# Substitutions in a minibinder against a BON domain protein

The target is a BON domain protein from Collimonas fungivorans.

Target sequence: MAGNPPSAAVSTAVDDSIITAKVKAGLLHSGDLKNLDLQVQTQNHEVTLSGFADNRAQVDTSIVVAKAVDRVTSVVNHIVIKK

Starting binder sequence: TSKKEKEELIREGREVAREARKILEQNPDAEEIKDLLEVLEDVLDFVDDGDPNTIKTLKDIIAELRRIIRRVKKN

Predicted complex (target, then binder):
């Protein structure tokens, strides 16, 4: 190990990108969710979900999927339900 | 064009997976590589369905895993 450990910002960025990948993969496992136009963004272990869903149940399931990913501290819902 | 692009992406994903496995043989405690490799292999199983979200997710995972592999090789 070098004498200069990585900064907190670098460690957080790697964790955030892994969380994003795991959330996206989790959404693909649900047949009801995998075809939705959803965006996943993670910052400081907080996942923000945005995009479009057809109903509230899809929004609620997407939040459950994101919360189930390890190291996620919170989930912010910005998903818009299409009318 | 999308079928050829999908096939090339699958080959790229398999190549990155092979590289990640080699690094894990030499660095078994590289948790970031282990985590992303598991996700990559999971998503590769879905890609034959050809849906746009799986393709997009596969591209993102390949790029991120390559980035992390480069960091491990430099250290």
């Amino acid at each position: 190990m070098a004498g200069n450990p990585p900064s907190a910002a670098v460690s957080t960025a790697v964790d955030d990108s892994i969380i994003t990948a795991k959330v996206k993969a989790g959404l693909l496992h649900s047949g009801d969710l995998k075809n939705l136009d959803l965006q996943v963004q993670t910052q400081n272990h907080e996942v923000t979900l945005s995009g479009f869903a057809d109903n509230r149940a899809q929004v609620d399931t997407s939040i459950v999927v994101a919360k189930a990913v390890d190291r996620v501290t919170s989930v912010v819902n910005h998903i818009v339900i299409k009318k | 064009t999308s079928k050829k692009e999908k096939e090339e992406l699958i080959r790229e994903g398999r190549e990155v997976a092979r590289e990640a496995r080699k690094i894990l043989e030499q660095n078994p405690d590289a948790e970031e590589i282990k985590d992303l490799l598991e996700v990559l292999e999971d998503v590769l199983d879905f890609v034959d369905d050809g849906d746009p979200n799986t393709i997009k997710t596969l591209k993102d995972i390949i790029a991120e895993l390559r980035r992390i592999i480069r960091r491990v090789k430099k250290n």

The structures and binding effects described here, however plausible, are computed predictions and have not been measured.

## Trial 1: Arg71→His

Arg71→His, in the binder's third helix, is computed to be neutral relative to the reference, meaning the best design so far. The arginine only grazes target Val10 and Val14, and the histidine grazes Val10 alone, so there seems to be little to lose. The starting design remains the reference.

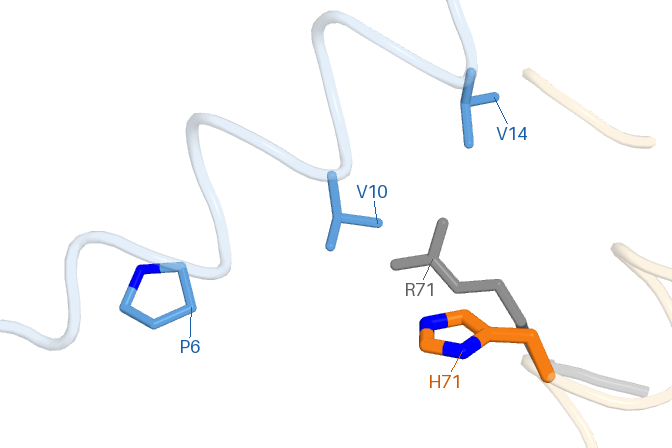
Binder Arg71→His, with the old side chain in gray, the new one in orange, and target Pro6, Val10 and Val14 in blue. These views use one predicted model apiece and draw its polar contacts as dashes; a bond that most other predictions lack is treated as absent in the text.

## Trial 2: Phe46→Thr

In the second helix, Phe46→Thr is computed to be unfavorable and is not kept. The phenylalanine ring rests against target Leu28 and His29, whereas threonine loses that packing and makes only glancing contact with target Lys34. A short, polar side chain probably cannot cover this patch.

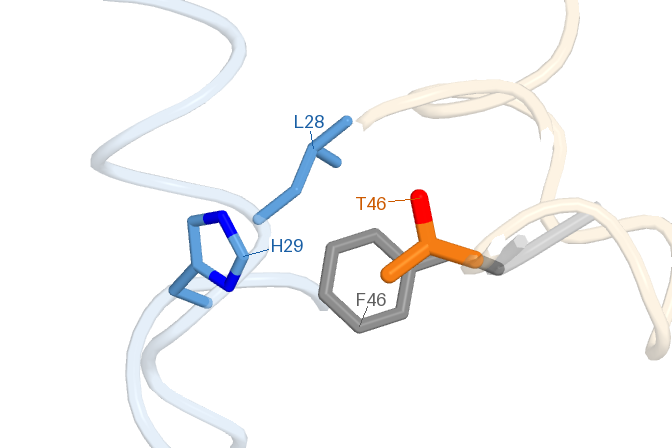
Binder Phe46→Thr beside target Leu28 and His29.

## Trial 3: Glu12→Asp

Glu12→Asp, in the first helix, makes no appreciable computed difference, and the reference stands. Neither side chain has a lasting contact with the target. Shortening an acidic residue away from the interface while keeping its charge would be expected to matter little.

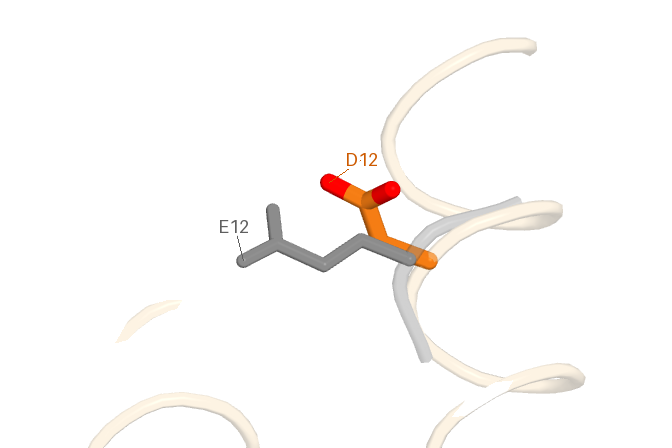
Binder Glu12→Asp, with no target residue near enough to be drawn.

## Trial 4: Val39→Phe

The second-helix substitution Val39→Phe is computed to be strongly unfavorable and is dropped. Valine sits against target Ala21, whose tiny side chain lets another helix approach closely. With phenylalanine, the binder cannot be placed reliably on the target. A likely explanation is that the ring is too large for the space between the helices.

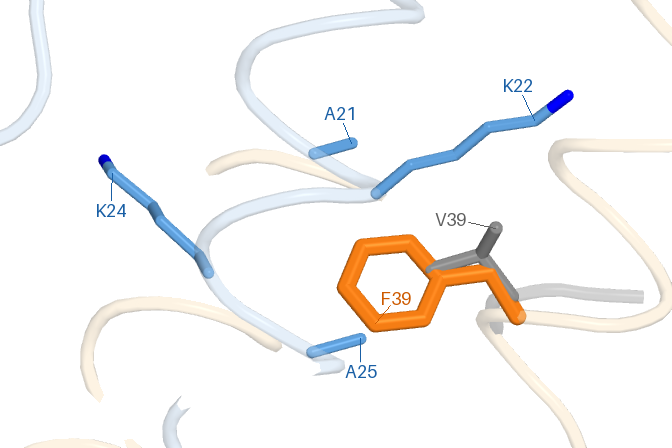
Binder Val39→Phe, with the variant laid onto the earlier design's pose, near target Ala21, Lys22, Lys24 and Ala25.

## Trial 5: Val43→Phe

One helical turn along, Val43→Phe is computed to be strongly unfavorable, so valine stays. In the reference it nestles against target Ala25 and Leu28, but the variant yields no trustworthy bound arrangement. Both side chains are hydrophobic, which points to size or shape as the problem.

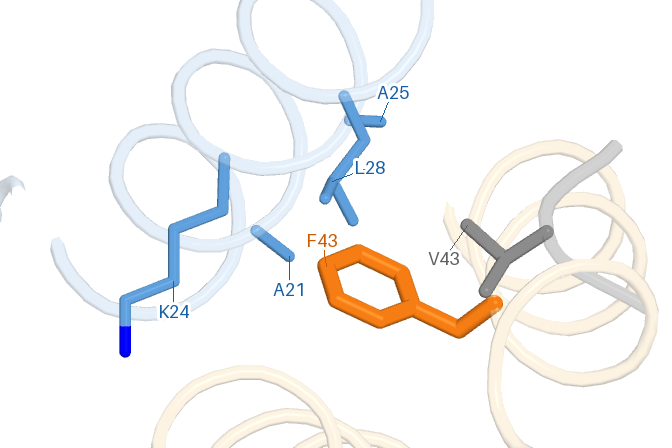
Binder Val43→Phe among target Ala21, Lys24, Ala25 and Leu28.

## Trial 6: Glu32→Thr

Glu32→Thr, early in the second helix, has a large unfavorable computed effect and is discarded. Glutamate lies against target Val14, and threonine keeps that contact while adding target Ile18, so the contacts do not explain the result. Loss of the negative charge may contribute, as may threonine's weaker tendency to form a helix.

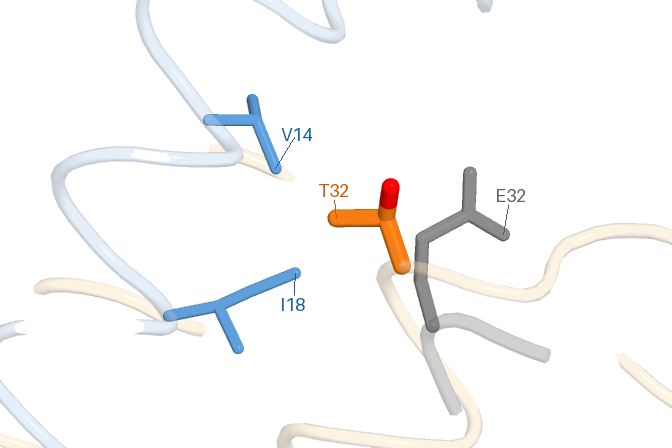
Binder Glu32→Thr next to target Val14 and Ile18.

## Trial 7: Asp49→Tyr

At the far end of the second helix, Asp49→Tyr is computed to be unfavorable. Aspartate forms a salt bridge with target Lys34, while tyrosine finds no stable partner on the target. The variant appears to give up a charge pair without gaining any packing from the ring, and the reference keeps its aspartate.

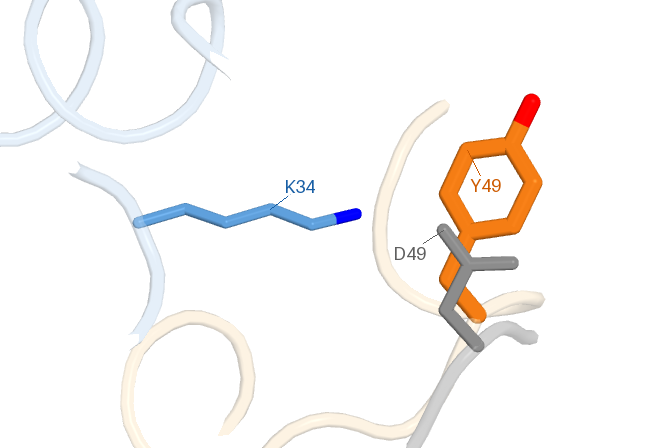
Binder Asp49→Tyr with target Lys34.

## Trial 8: Ile68→Arg

Ile68→Arg, in the third helix, is computed to be unfavorable and is not adopted. Isoleucine only brushes target Val14, whereas arginine lies against target Ile18. Elsewhere, binder Glu64 loses its hydrogen bond and packing with target Ser17, and binder Glu32 comes close to the like-charged target Asp15. These wider changes plausibly outweigh the new contact.

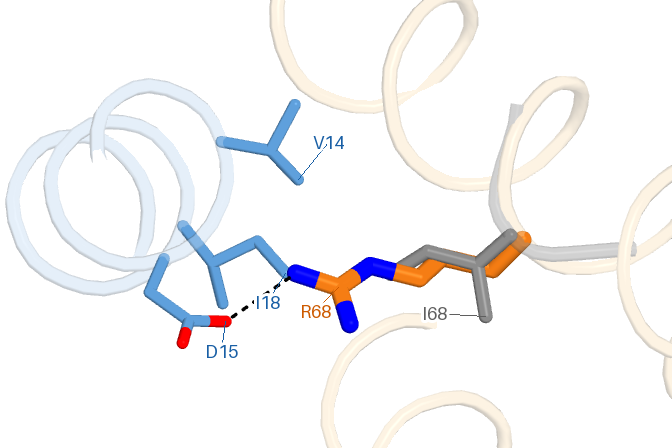
Binder Ile68→Arg, with the old binder laid onto the new pose, near target Val14, Asp15 and Ile18.

## Trial 9: Thr57→Ile

The computed effect of Thr57→Ile, in the third helix, is strongly unfavorable, and the reference is unchanged. Either side chain meets target Lys24 and Leu28. However, binder Phe46 no longer rests on Leu28, and binder Asp51 loses its salt bridge to target Lys34. The bulkier isoleucine may shift the fit enough to disturb these neighbors.

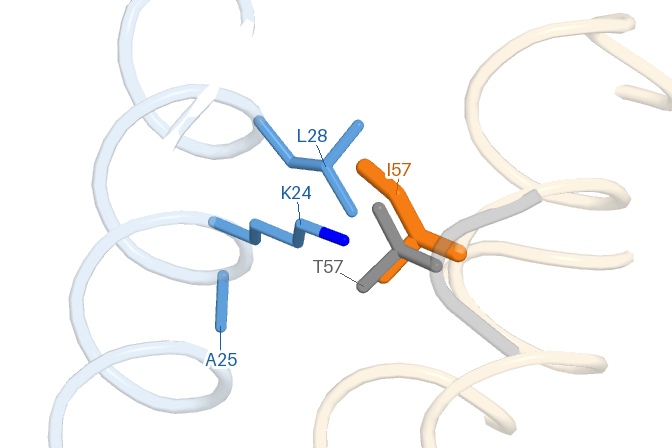
Binder Thr57→Ile facing target Lys24, Ala25 and Leu28.

## Trial 10: Leu36→Arg

Leu36→Arg, in the second helix, is computed to be highly unfavorable and is set aside. Leucine makes a hydrophobic contact with target Ile18, while the arginine variant has no dependable modelled position on the target. Burying a long, charged side chain against a nonpolar surface is generally costly, which may be the difficulty here.

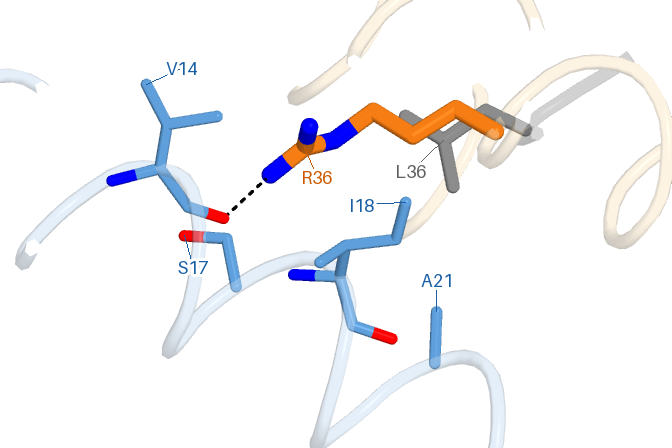
Binder Leu36→Arg near target Val14, Ser17, Ile18 and Ala21.

## Trial 11: Asp35→Glu

Asp35→Glu, in the second helix, is computed to be favorable, and the variant becomes the reference. Aspartate lies against target Ile18 and Lys22 and forms a salt bridge with the lysine. Glutamate gives up the packing against Lys22 but keeps that salt bridge and the Ile18 contact, and it also pairs with the target's Arg71. Its extra methylene group seems to bring the carboxylate within reach of both basic residues.

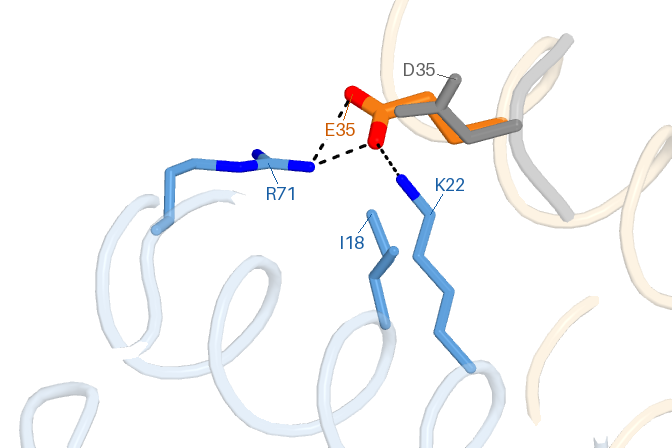
Binder Asp35→Glu with target Ile18, Lys22 and Arg71.

## Trial 12: Asp51→Leu

In the loop between the second and third helices, Asp51→Leu is computed to be neutral and is not carried forward. Aspartate both touches target Lys34 and forms a salt bridge with it. Leucine instead leans on target Lys34 and Asn35, while binder Thr54 loses its packing with target Leu28. The added contact may roughly offset what is lost.

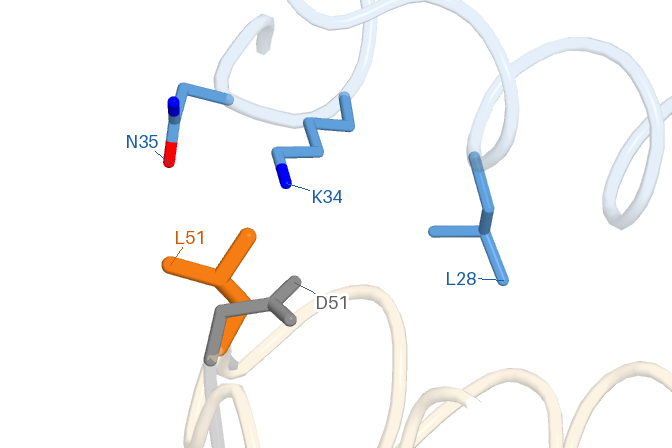
Binder Asp51→Leu beside target Leu28, Lys34 and Asn35.

## Trial 13: Arg71→His

Made this time in a binder carrying Glu35, Arg71→His is again computed to be neutral, so arginine stays. The binder's arginine skims target Val14, and histidine has no persistent target contact. This supports the view that the position lies at the margin of the interface.

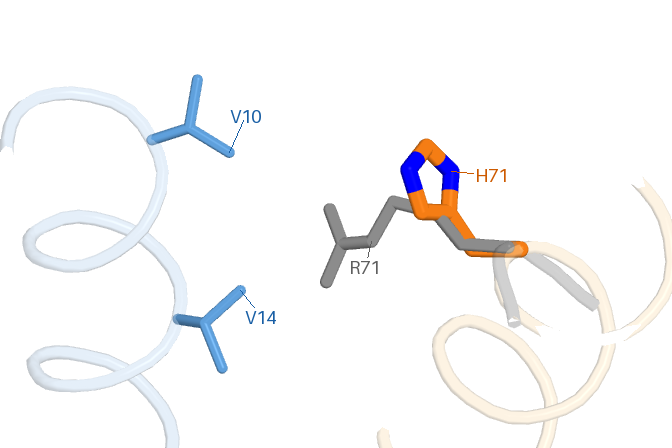
Binder Arg71→His near target Val10 and Val14.

## Trial 14: Glu64→Gln

The third-helix substitution Glu64→Gln is computed to be unfavorable and is dropped. Both side chains lie against target Ser17, but only glutamate forms a hydrogen bond with it. Since the two are nearly the same size, the likely difference is that a charged carboxylate accepts a hydrogen bond from the serine hydroxyl more readily than an amide does.

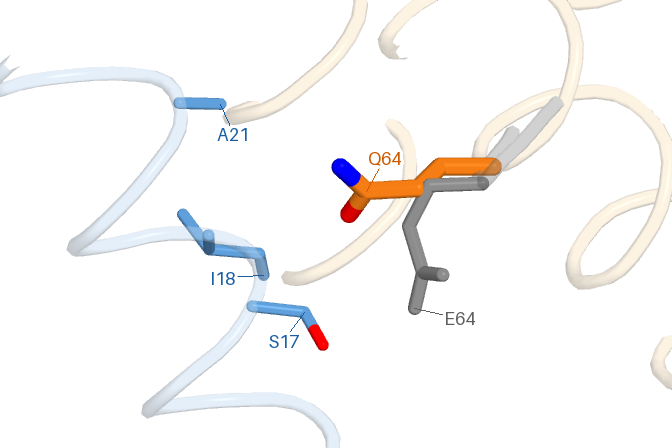
Binder Glu64→Gln facing target Ser17, Ile18 and Ala21.

## Trial 15: Phe46→Met

In the second helix, Phe46→Met is computed to be favorable, and it joins Glu35 in the new reference. Methionine covers target Leu28 and His29 just as phenylalanine does, so the contacts alone do not account for the gain. Taken with the threonine result, this suggests that the site needs a long nonpolar side chain, and that a flexible one fits more comfortably than a rigid ring.

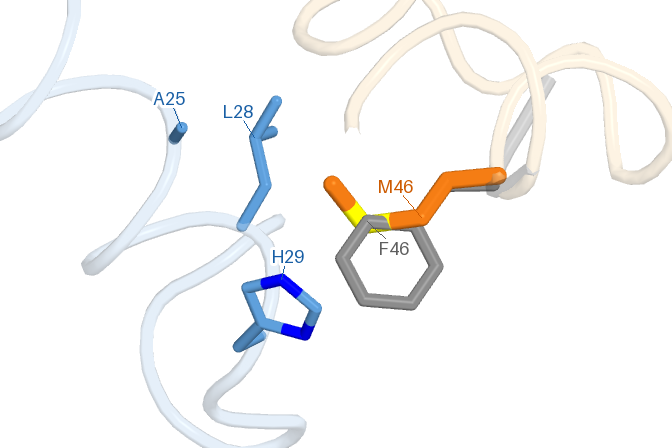
Binder Phe46→Met beside target Ala25, Leu28 and His29.

## Trial 16: Thr54→Ala

Thr54→Ala, near the start of the third helix, has an unfavorable computed effect and is not kept. Threonine sits against target Leu28, which alanine scarcely reaches. Target Lys34 also loses its salt bridge with binder Asp49, its packing with binder Asp51 and its backbone hydrogen bond with binder Asn53, although Asn53 gains a hydrogen bond to target Asn35. The threonine may help align this end of the binder with the target's loop.

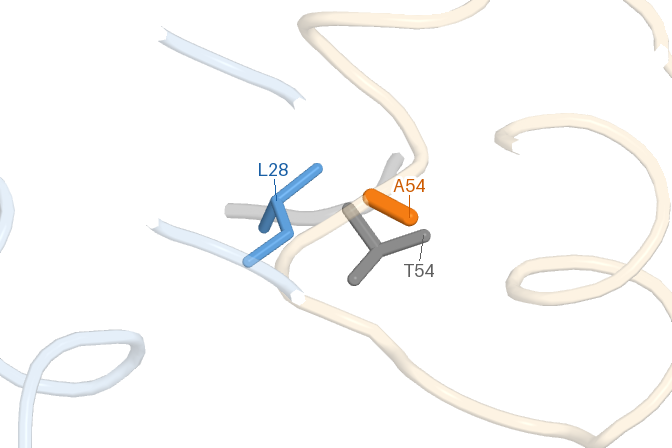
Binder Thr54→Ala with target Leu28.

## Trial 17: Ile68→Leu

Ile68→Leu, in the third helix, is computed to make little difference, and the reference holds. Leucine turns a faint contact with target Val14 into fuller packing, while binder Asp51 stops packing against target Lys34. The position appears to tolerate a similar hydrophobic residue better than it does arginine.

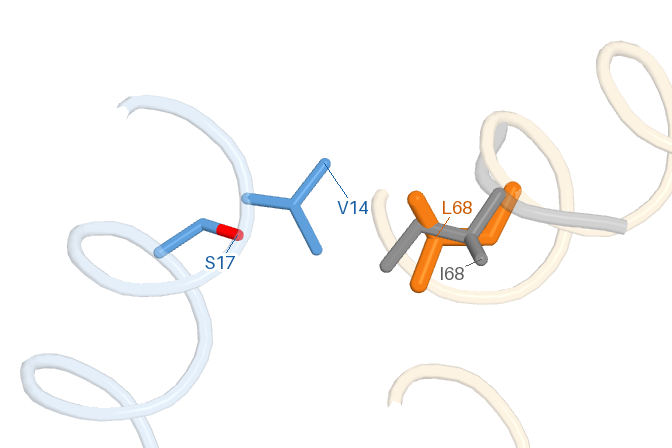
Binder Ile68→Leu next to target Val14 and Ser17.

## Trial 18: Val43→Gln

The second-helix substitution Val43→Gln is computed to be strongly unfavorable and is discarded. Glutamine keeps valine's contact with target Ala25 but not with Leu28, and binder Thr54 loses its packing on that leucine too. Together with the phenylalanine result, this suggests a tight hydrophobic site that suits neither extra bulk nor a polar amide.

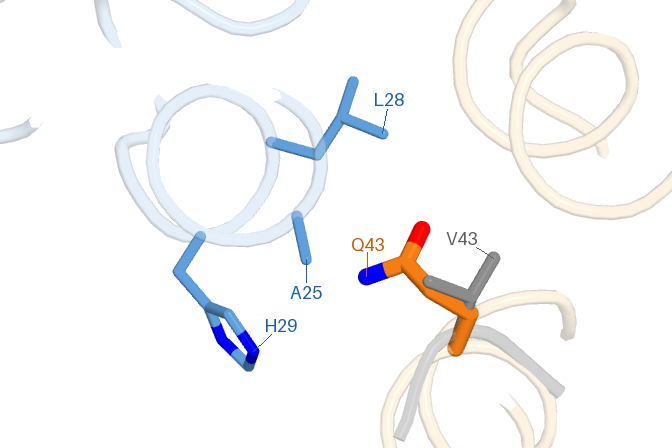
Binder Val43→Gln among target Ala25, Leu28 and His29.

## Trial 19: Glu32→Met

Glu32→Met, in the second helix, is computed to be unfavorable, so glutamate stays. Like threonine, methionine keeps the contact with target Val14 and adds target Ile18, leaving the outcome unexplained by packing. Methionine suits helices well, so the lost negative charge is a more plausible common cause, although no salt bridge is seen for this glutamate.

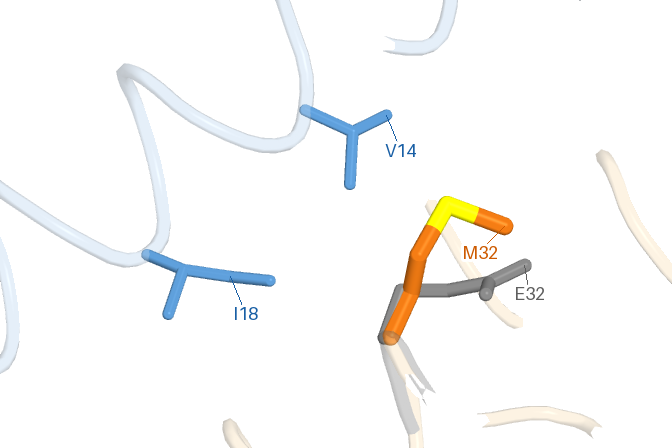
Binder Glu32→Met next to target Val14 and Ile18.

## The resulting design

The best design overall carries Asp35→Glu and Phe46→Met, and it is computed to be far more favorable than the starting binder. Its interface is predicted with confidence.

Final binder sequence: TSKKEKEELIREGREVAREARKILEQNPDAEEIKELLEVLEDVLDMVDDGDPNTIKTLKDIIAELRRIIRRVKKN

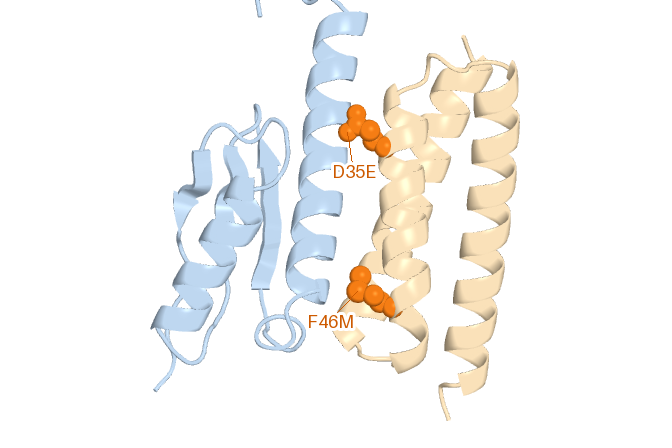
The whole final complex, with the target in pale blue, the binder in pale orange, and the substituted binder side chains Glu35 and Met46 as orange spheres.

## What the predictions favor against this target

The predictions favor a binder whose second and third helices cover the target's helical face from Val14 to His29 with closely fitted, largely nonpolar side chains. Binder position 36 suits a hydrophobic residue such as leucine. Positions 39 and 43 suit compact valines opposite target Ala21 and Ala25, and position 46 does best, among the residues tried, with methionine over target Leu28 and His29. Threonine is preferred to the smaller alanine at binder position 54 and to the larger isoleucine at 57.

Around this core, the models favor acidic binder residues: Glu35 reaching target Lys22 and Arg71, Asp49 pairing with target Lys34, and Glu64 accepting a hydrogen bond from target Ser17. Binder Glu32 is also preferred, for less evident reasons. Binder Asp42, Asn53 and Asp60 add polar contacts, and binder Ile61 meets target Ala21, but these positions are untested. Binder positions 12, 51 and 71 tolerate the substitutions tried, and position 68 accepts leucine.

The predictions argue against placing aromatic bulk at binder positions 39 and 43, polar residues at 43 and 46, or arginine at 36 and 68. They also argue against removing the carboxylates at 32, 49 and 64, even where the replacement touches more of the target.